Student: An isoleucine sits beside two aspartates on a loop of our target, the bacterial Type VI secretion amidase effector 2 protein. The binder is a nanobody, with residues numbered sequentially along each chain.

Target: MPYVYANAKALQDTEKVGNHHQCVELIQHYIRVGQASTWQQGAAVFGNKNIEVGTVIATFVNGRYPNHNSGNHAAFFLGQDTGGIWVMDQWKDDIAKPRVSKRYIRKLHNGSVRSDGTYIRMSNNAEAYFIVE

Starting binder: EVQLVESGGGLVQPGRSLTLSCAASGFTISNYVMGWYRQAPGKQRELVAAISSRSTFYADSVKGRFTISRDNAKNSIYLQMNSLRPEDTALYYCAATSPNDPDGRQYWGQGTQVTVSS

In silico complex, binder last:
């Protein structure tokens, strides 16, 4: 079953949460989703017109959310257009992400994978996101 | 080689002003979010101000007193610090990071000391 936080849009410009301001901590703070290691990969987000605003979405590797230092990301879905998706998220970098805020994530051409760190950068590809179940 | 070099720190009396500068080399700051952090002895590092191509951010403790600015032609950012208080005493660091990228690389300077004391 998808997880939905109905008030996700209201989080814009709120203070970041969690001891480390990690992206997963935002999700766990506002909704009971369990540990990220237990998350299951649901339907693809991009192009899916039946996703409620506030649905928890994430990147996955081989069907699971890995415990890697980079490349993984989780957020609340806010909407999409033909070019990408809107999400509500946070991450640890205080200069680039001083508060919880919405972000537009573009669709990458050909679902592209960068030659030198392609898997690590999946968090910036709209097509890399799936519903957390 | 990427470098951020801070300057302009010093010892000043309360109520006075200082301007900090951060010169970047090895990359073009116009494509980055730039910022100032500070760390006082025994305290955690805190973000003071940040500037992107479109917006600025200030910590509540410095709003109205500090101004961040950017000069893309000189590849530099500045922090104008007015009405300085003893609690502004800290090592001030310049930092740069890629915008809109949770996995973006972050660059740091070595810091410049600001001491506010009678």
């Amino acid at each position: 079953m998808p997880y939905v936080y109905a008030n996700a849009k209201a989080l814009q410009d709120t203070e970041k949460v969690g001891n480390h301001h990690q992206c997963v901590e935002l999700i766990q703070h506002y909704i009971r989703v369990g540990q990220a290691s237990t998350w299951q990969q649901g339907a693809a987000v991009f192009g899916n017109k039946n996703i409620e605003v506030g649905t928890v979405i994430a990147t996955f590797v081989n069907g699971r959310y890995p415990n890697h230092n980079s490349g993984n990301h989780a957020a609340f879905f806010l909407g999409q257009d033909t070019g990408g998706i809107w999400v509500m998220d946070q991450w640890k970098d205080d200069i680039a992400k001083p508060r919880v805020s919405k972000r537009y994530i573009r669709k990458l051409h050909n679902g592209s994978v960068r030659s030198d760190g392609t898997y690590i950068r999946m968090s910036n590809n709209a097509e890399a996101y799936f519903i957390v179940e | 080689e990427v470098q951020l070099v801070e300057s302009g720190g010093g010892l000043v009396q309360p109520g006075r002003s200082l301007t900090l500068s951060c010169a970047a080399s090895g990359f073009t700051i116009s494509n980055y979010v730039m910022g100032w952090y500070r760390q006082a002895p025994g305290k955690q590092r805190e973000l003071v101000a940040a500037i992107s191509s479109r917006s600025t951010f200030y910590a509540d403790s410095v709003k109205g007193r500090f101004t961040i600015s950017r000069d893309n032609a000189k590849n530099s950012i500045y922090l104008q610090m007015n009405s300085l208080r003893p609690e502004d005493t800290a090592l001030y660091y310049c930092a740069a990071t890629s915008p809109n990228d949770p996995d973006g690389r972050q660059y740091w300077g070595q810091g410049t000391q600001v001491t506010v004391s009678s």

How is that isoleucine held?

Tutor: The structures and binding effects here all come from computation, not measurement. Binder Val33, Tyr37, Leu47, Ala50 and Thr97 surround that residue, target Ile95, while the binder's CDR3 loop reaches toward target Trp91 and Arg103.

Student: The first round is A50M+F57Y+D103N. Binder Ala50 touches target Ile95, Phe57 rests on target Pro98, and Asp103 hydrogen-bonds to target Gly71 and Ser123. Does this weaken or strengthen association?

Tutor: It greatly weakens predicted association, leaving no reliable pose. Methionine may crowd target Ile95, but the substitutions cannot be judged separately.

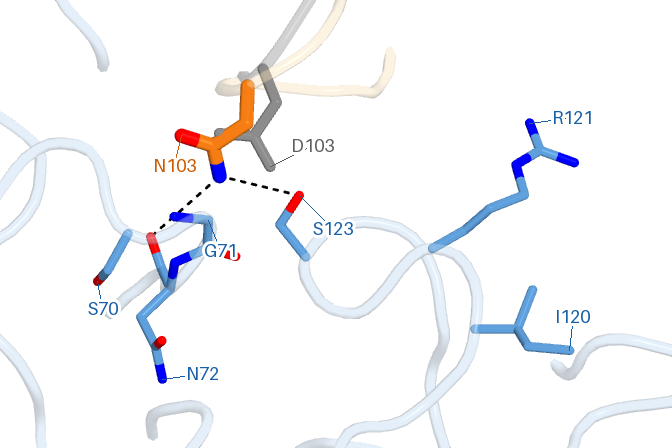
D103N near target Ser70, Gly71 and Ser123, with the old side chain gray, the new one orange and target residues blue. Each close-up shows one of several predicted models, with close polar atoms joined by dashes; only those that persist from model to model count as bonds in the text.

Student: In S98N+N100D+D101L+P102N, binder Ser98 grazes target Ala96, Asn100 and Asp101 hydrogen-bond to target Arg103 and Asn124 respectively, and Pro102 nestles against target His73 and Trp91. True or false: binding changes very little.

Tutor: False; predicted binding deteriorates sharply. No dependable structure emerges, though losing proline's rigidity could loosen CDR3.

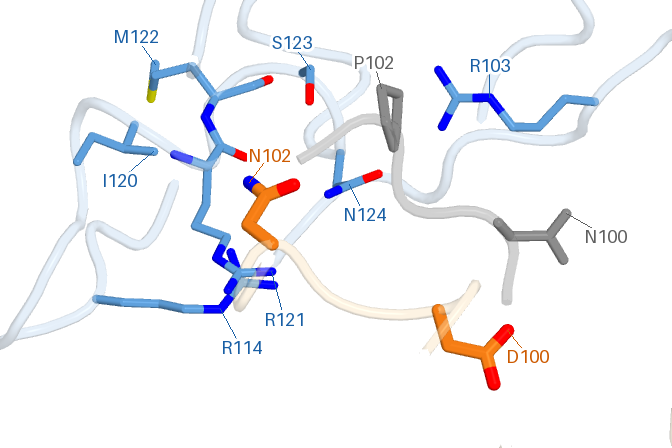
P102N and N100D laid onto the parent's pose, near target Arg103, Ser123 and Asn124.

Student: T97K replaces a CDR3 threonine that hydrogen-bonds to target Asp93 and touches Ile95 and Ala96. I claim it binds better. Agree or disagree?

Tutor: Agree, it is predicted to bind better and becomes the parent, the design we build on. The pose shifts: Lys97 forms a salt bridge with target Asp94, and binder Arg45 with target Asp93. Positive charge probably suits this acidic loop.

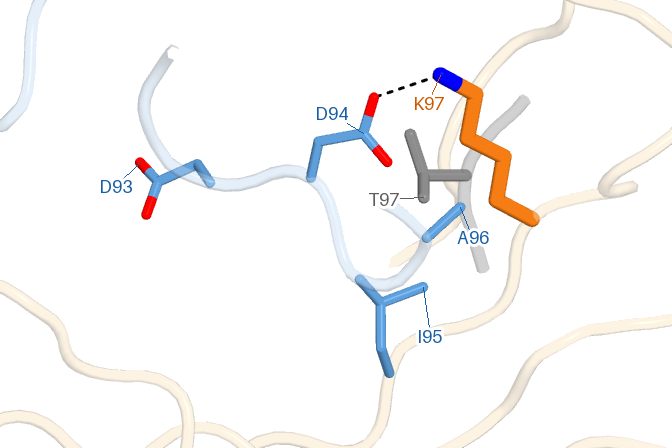
T97K beside target Asp93, Asp94, Ile95 and Ala96.

Student: Binder Gln106, in CDR3, now hydrogen-bonds to the backbone of target Asp93 and Ile95. Would swapping the parent for Q106K improve our hit?

Tutor: No, a large predicted setback, with no trustworthy pose. Lysine cannot reproduce an amide's hydrogen bonding, and it may compete with binder Lys97 for the same aspartates.

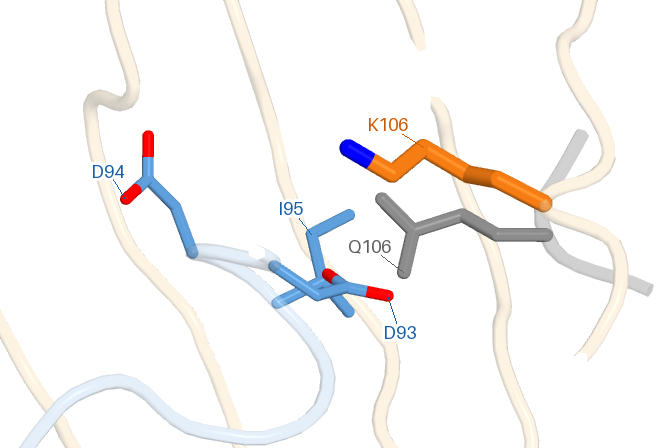
Q106K beside target Asp93, Asp94 and Ile95.

Student: Take G35D+P102A+D103E. Binder Gly35 and Pro102 only brush target Ile95 and Asn124 respectively, while Asp103 now pairs with target Arg121. Weaker or stronger?

Tutor: Much weaker, by prediction, and the binder's placement is uncertain. One possible cost is putting a charged aspartate near the target's nonpolar Ile95.

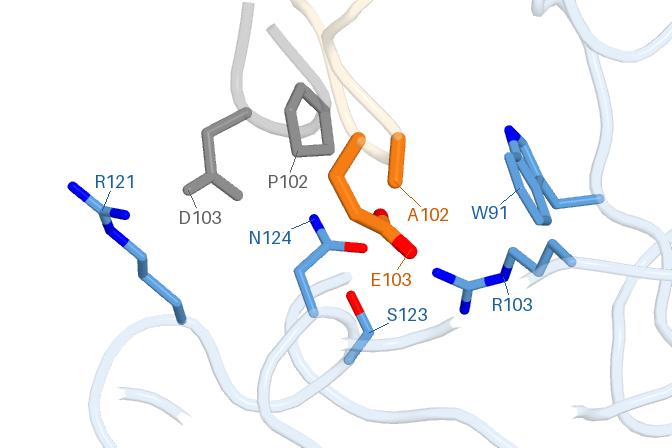
D103E and P102A laid onto the parent's pose, near target Arg121 and Asn124.

Student: In F57I+Y58E+A95V, CDR2's Phe57 lies against target Pro98 and Arg99, Tyr58 skims that arginine, and binder Ala95 hardly reaches target Ile95. True or false: little changes.

Tutor: False; modelled binding improves, and all three substitutions enter the parent. Ile57 keeps the same partners, Glu58 hydrogen-bonds through its backbone to target Arg99, and Val95 meets target Ile95. Binder Gln44 and Asp60 also reach target His20 and Glu15 respectively. A smaller residue at 57 may let the binder settle closer, though this round doesn't isolate it.

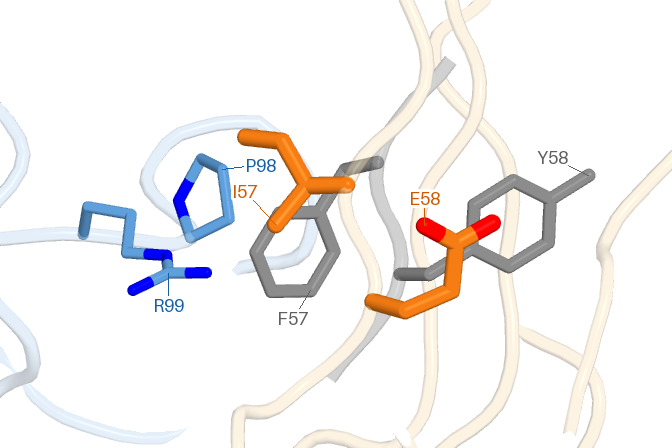
F57I and Y58E beside target Pro98 and Arg99.

Student: Q106K comes up on this parent, where Gln106 still bonds to the target's backbone at Asp93 and Ile95. Claim: the variant binds better. Agree?

Tutor: Disagree; it is expected to bind far worse, and no pose is convincing. Binder Lys97 is still present, so the two lysines may again be competing.

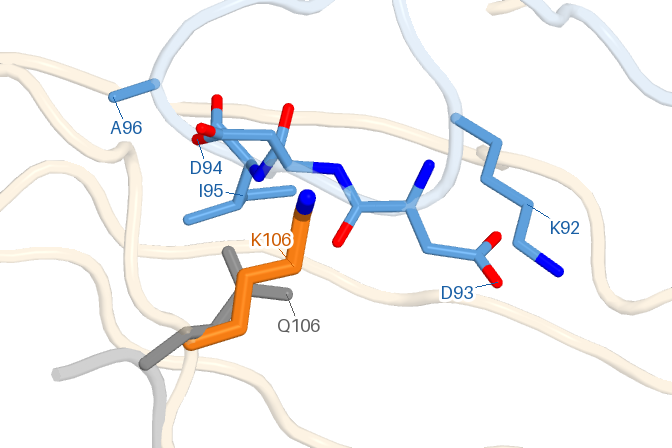
Q106K laid onto the parent's pose, near target Asp93, Asp94 and Ile95.

Student: Consider G35Y+I57A+K97N+D103H. Binder Gly35 grazes target Ile95, Ile57 contacts target Pro98 and Arg99, and Lys97 and Asp103 form salt bridges with target Asp94 and Arg121. Would it improve our hit?

Tutor: No, a severe computed setback, without a credible complex. Removing those charge pairs while adding bulk near target Ile95 could explain it.

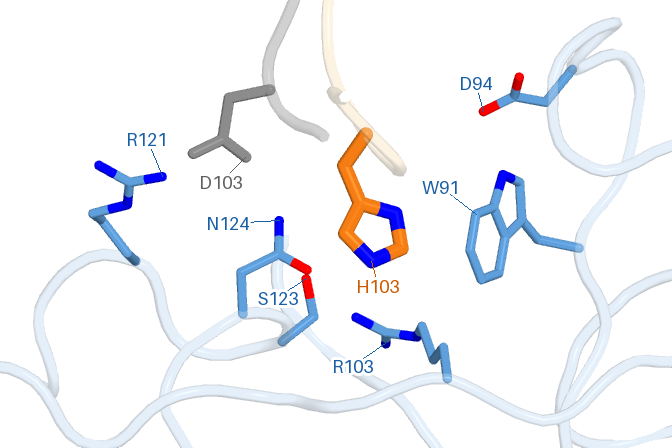
D103H laid onto the parent's pose, near target Arg121, Ser123 and Asn124.

Student: K97V alone replaces the lysine that pairs with target Asp94 and touches Ala96. Does it weaken or strengthen association?

Tutor: It weakens it in the model, so Lys97 stays. In a shifted pose, Val97 lies against target Asp93 and Ile95, and binder Tyr37 loses its hydrogen bond to target Asp94's backbone. The new packing apparently doesn't repay the lost salt bridge.

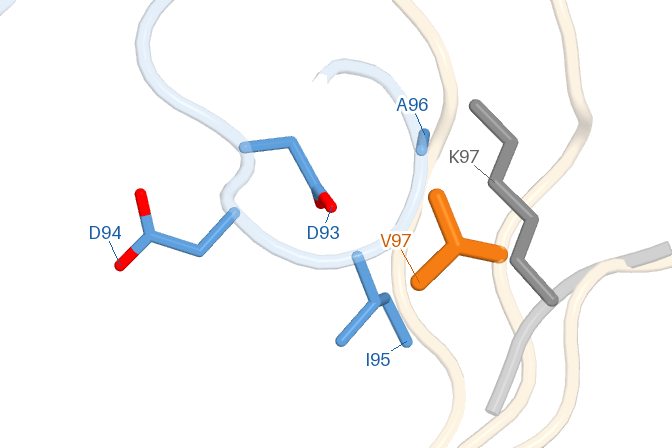
K97V beside target Asp93, Asp94, Ile95 and Ala96.

Student: Next is V95A+K97T+P102S+Q106Y. Binder Val95, Lys97 and Gln106 grip the target's Asp93 to Ala96 stretch, while Pro102 brushes target Asn124. True or false: binding hardly changes.

Tutor: False; predicted binding falls steeply, and the pose is unresolved. Neither binder position 97 nor 106 now offers the aspartates a positive charge, which may contribute.

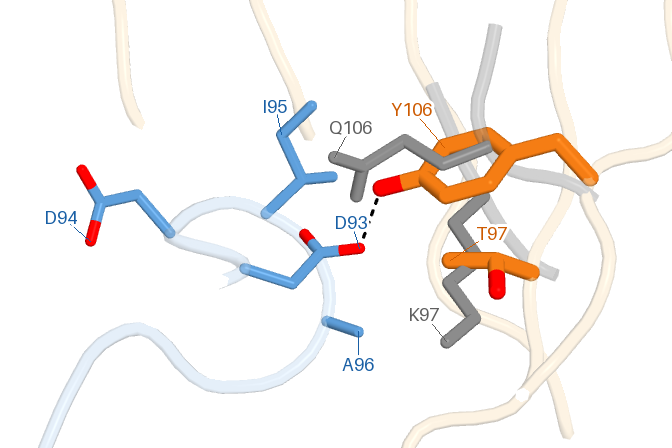
Q106Y and K97T beside target Asp93, Asp94 and Ile95.

Student: In M34F+E58Y+Q106I, binder Met34 scarcely meets target Ile95, Glu58 bonds to target Arg99, and Gln106 to the target loop's backbone. Suppose I call this a better binder?

Tutor: I disagree; it is predicted to be far worse. There is no firm pose to inspect, but isoleucine's side chain cannot replace glutamine's hydrogen bonds, a plausible cost.

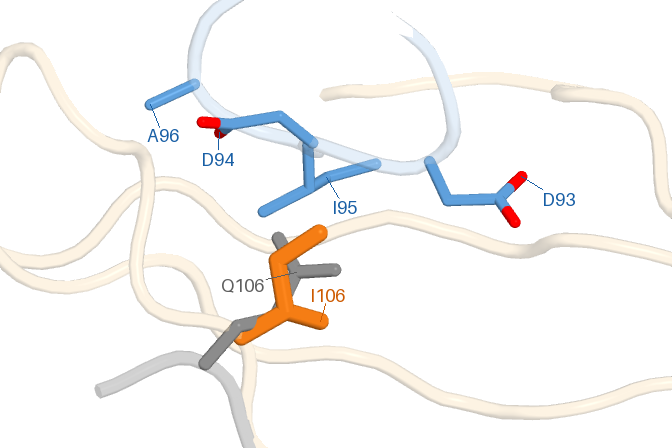
Q106I laid onto the parent's pose, near target Asp93, Asp94 and Ile95.

Student: I57Y+E58Y+K97V+Q106K changes the CDR2 pair facing target Pro98 and Arg99, and the CDR3 pair holding target Asp93 to Ala96. Would that swap be an improvement?

Tutor: No, a major predicted setback. The binder shifts, with Lys106 pairing with target Asp93 and Val97 touching target Ile95 and Ala96. Tyr57 keeps target Pro98, but neither new tyrosine holds target Arg99. The CDR2 losses may outweigh the new salt bridge.

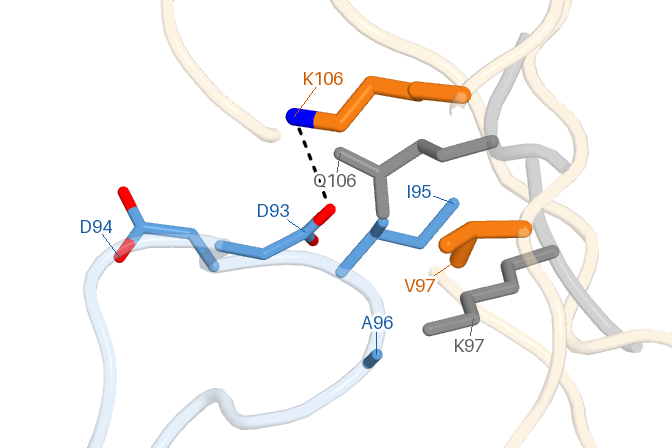
K97V and Q106K beside target Asp93, Asp94, Ile95 and Ala96.

Student: I57F+K97V+Q106K keeps binder Glu58, replacing the isoleucine on target Pro98 and Arg99 and the same CDR3 pair on the acidic loop. Weaker or stronger?

Tutor: Far weaker, as modelled. The pose moves again, Lys106 pairs with target Asp93, Val97 meets target Ile95 and Ala96, and Phe57 touches only target Pro98. This round and the previous one share an aromatic ring at 57, making it one suspect.

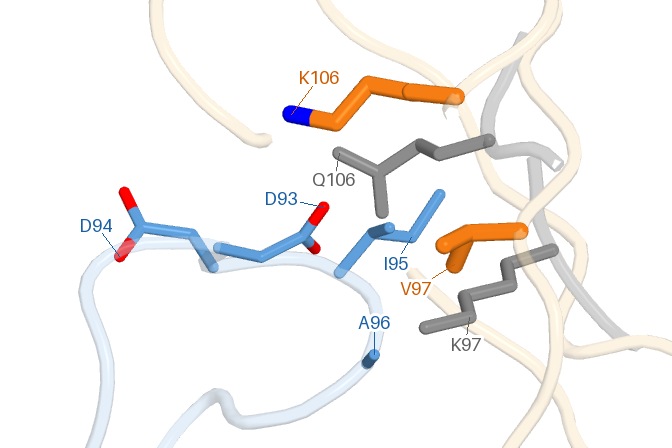
Q106K and K97V near target Asp93, Asp94, Ile95 and Ala96.

Student: In V33Y+A50M+P102N, binder Val33 and Ala50 flank target Ile95, and Pro102 lightly touches target Asn124. True or false: binding stays much the same.

Tutor: False; computed binding deteriorates badly, with no clear docking position. Larger side chains may fill the space target Ile95 needs, although the proline is lost too.

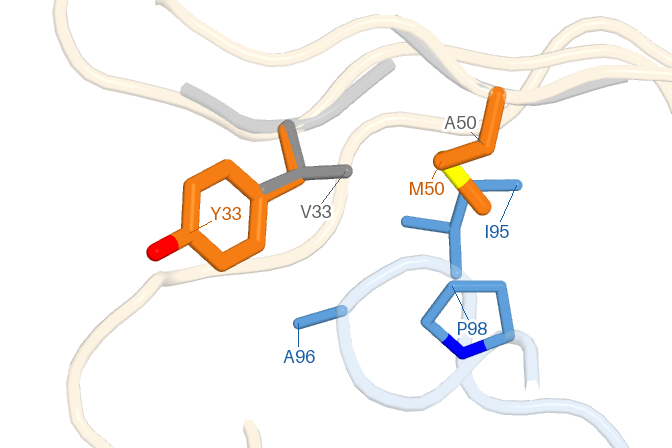
V33Y and A50M laid onto the parent's pose, near target Ile95, Ala96 and Pro98.

Student: I57F alone replaces the isoleucine against target Pro98 and Arg99. Claim: it beats the parent. Agree or disagree?

Tutor: Disagree; predicted binding is far worse. Phe57 touches the same residues, so its own contacts don't explain that. However, binder Gln44 loses target His20, and Glu58 and Asp60 lose their backbone hydrogen bonds to the target, suggesting that the ring changes how the binder sits.

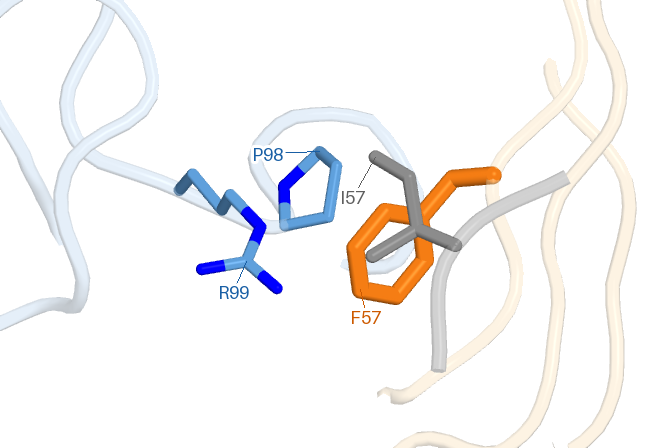
I57F beside target Pro98 and Arg99.

Student: In E58Y+V95A+K97V+Q106K, binder Glu58 bonds to target Arg99, Val95 touches target Ile95, Lys97 pairs with target Asp94, and Gln106 bonds to that loop's backbone. Would this swap improve our hit?

Tutor: Yes, a predicted improvement, and it becomes the parent. The pose shifts, and Tyr58 and Ala95 make no lasting contact. Val97 lies against target Asp93, Ile95 and Ala96, while Lys106 forms salt bridges with target Asp93 and Asp94. Binder Tyr37 also hydrogen-bonds to that Asp94. K97V and Q106K each hurt alone, so they may work together by relocating the positive charge, though the accompanying substitutions could matter too.

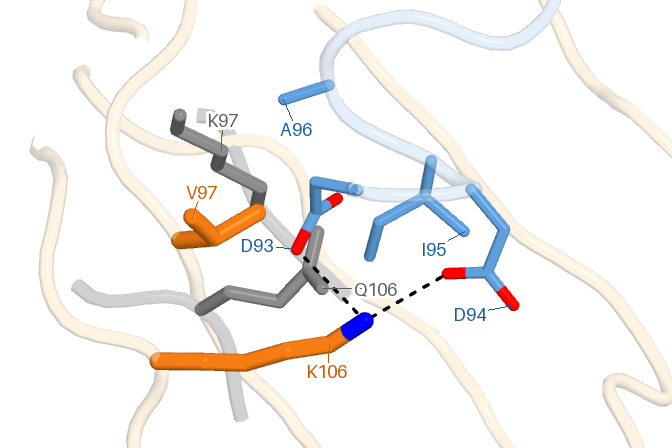
Q106K and K97V beside target Asp93, Asp94, Ile95 and Ala96.

Student: Which design ranks best overall?

Tutor: That one, which differs from the start by F57I+T97V+Q106K and is predicted to bind far better than it.

Final binder: EVQLVESGGGLVQPGRSLTLSCAASGFTISNYVMGWYRQAPGKQRELVAAISSRSTIYADSVKGRFTISRDNAKNSIYLQMNSLRPEDTALYYCAAVSPNDPDGRKYWGQGTQVTVSS

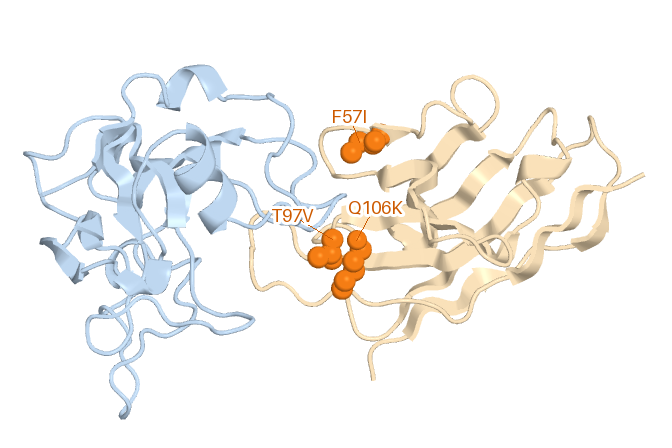
The whole final complex, target pale blue and binder pale orange, with side chains that differ from the start as orange spheres.

Student: So what does this target want from a binder?

Tutor: The predictions favor a nonpolar cradle for target Ile95, made of binder Val33, Tyr37, Leu47, Ala50 and Val97. They favor one lysine facing target Asp93 and Asp94, in the best design at binder position 106 with valine at 97. Against target Pro98 they prefer isoleucine at 57: variants with an aromatic ring there fare poorly even with Val97 and Lys106.

The best design also keeps binder Asn100 to Asp103, with proline against target His73 and Trp91 and its polar neighbors hydrogen-bonding to target Gly71, Arg103, Ser123 and Asn124. The predictions argue against having lysine at both 97 and 106, or at neither. They also discourage rewriting that CDR3 stretch or enlarging binder positions 33, 35 and 50, although that evidence comes only from combined substitutions.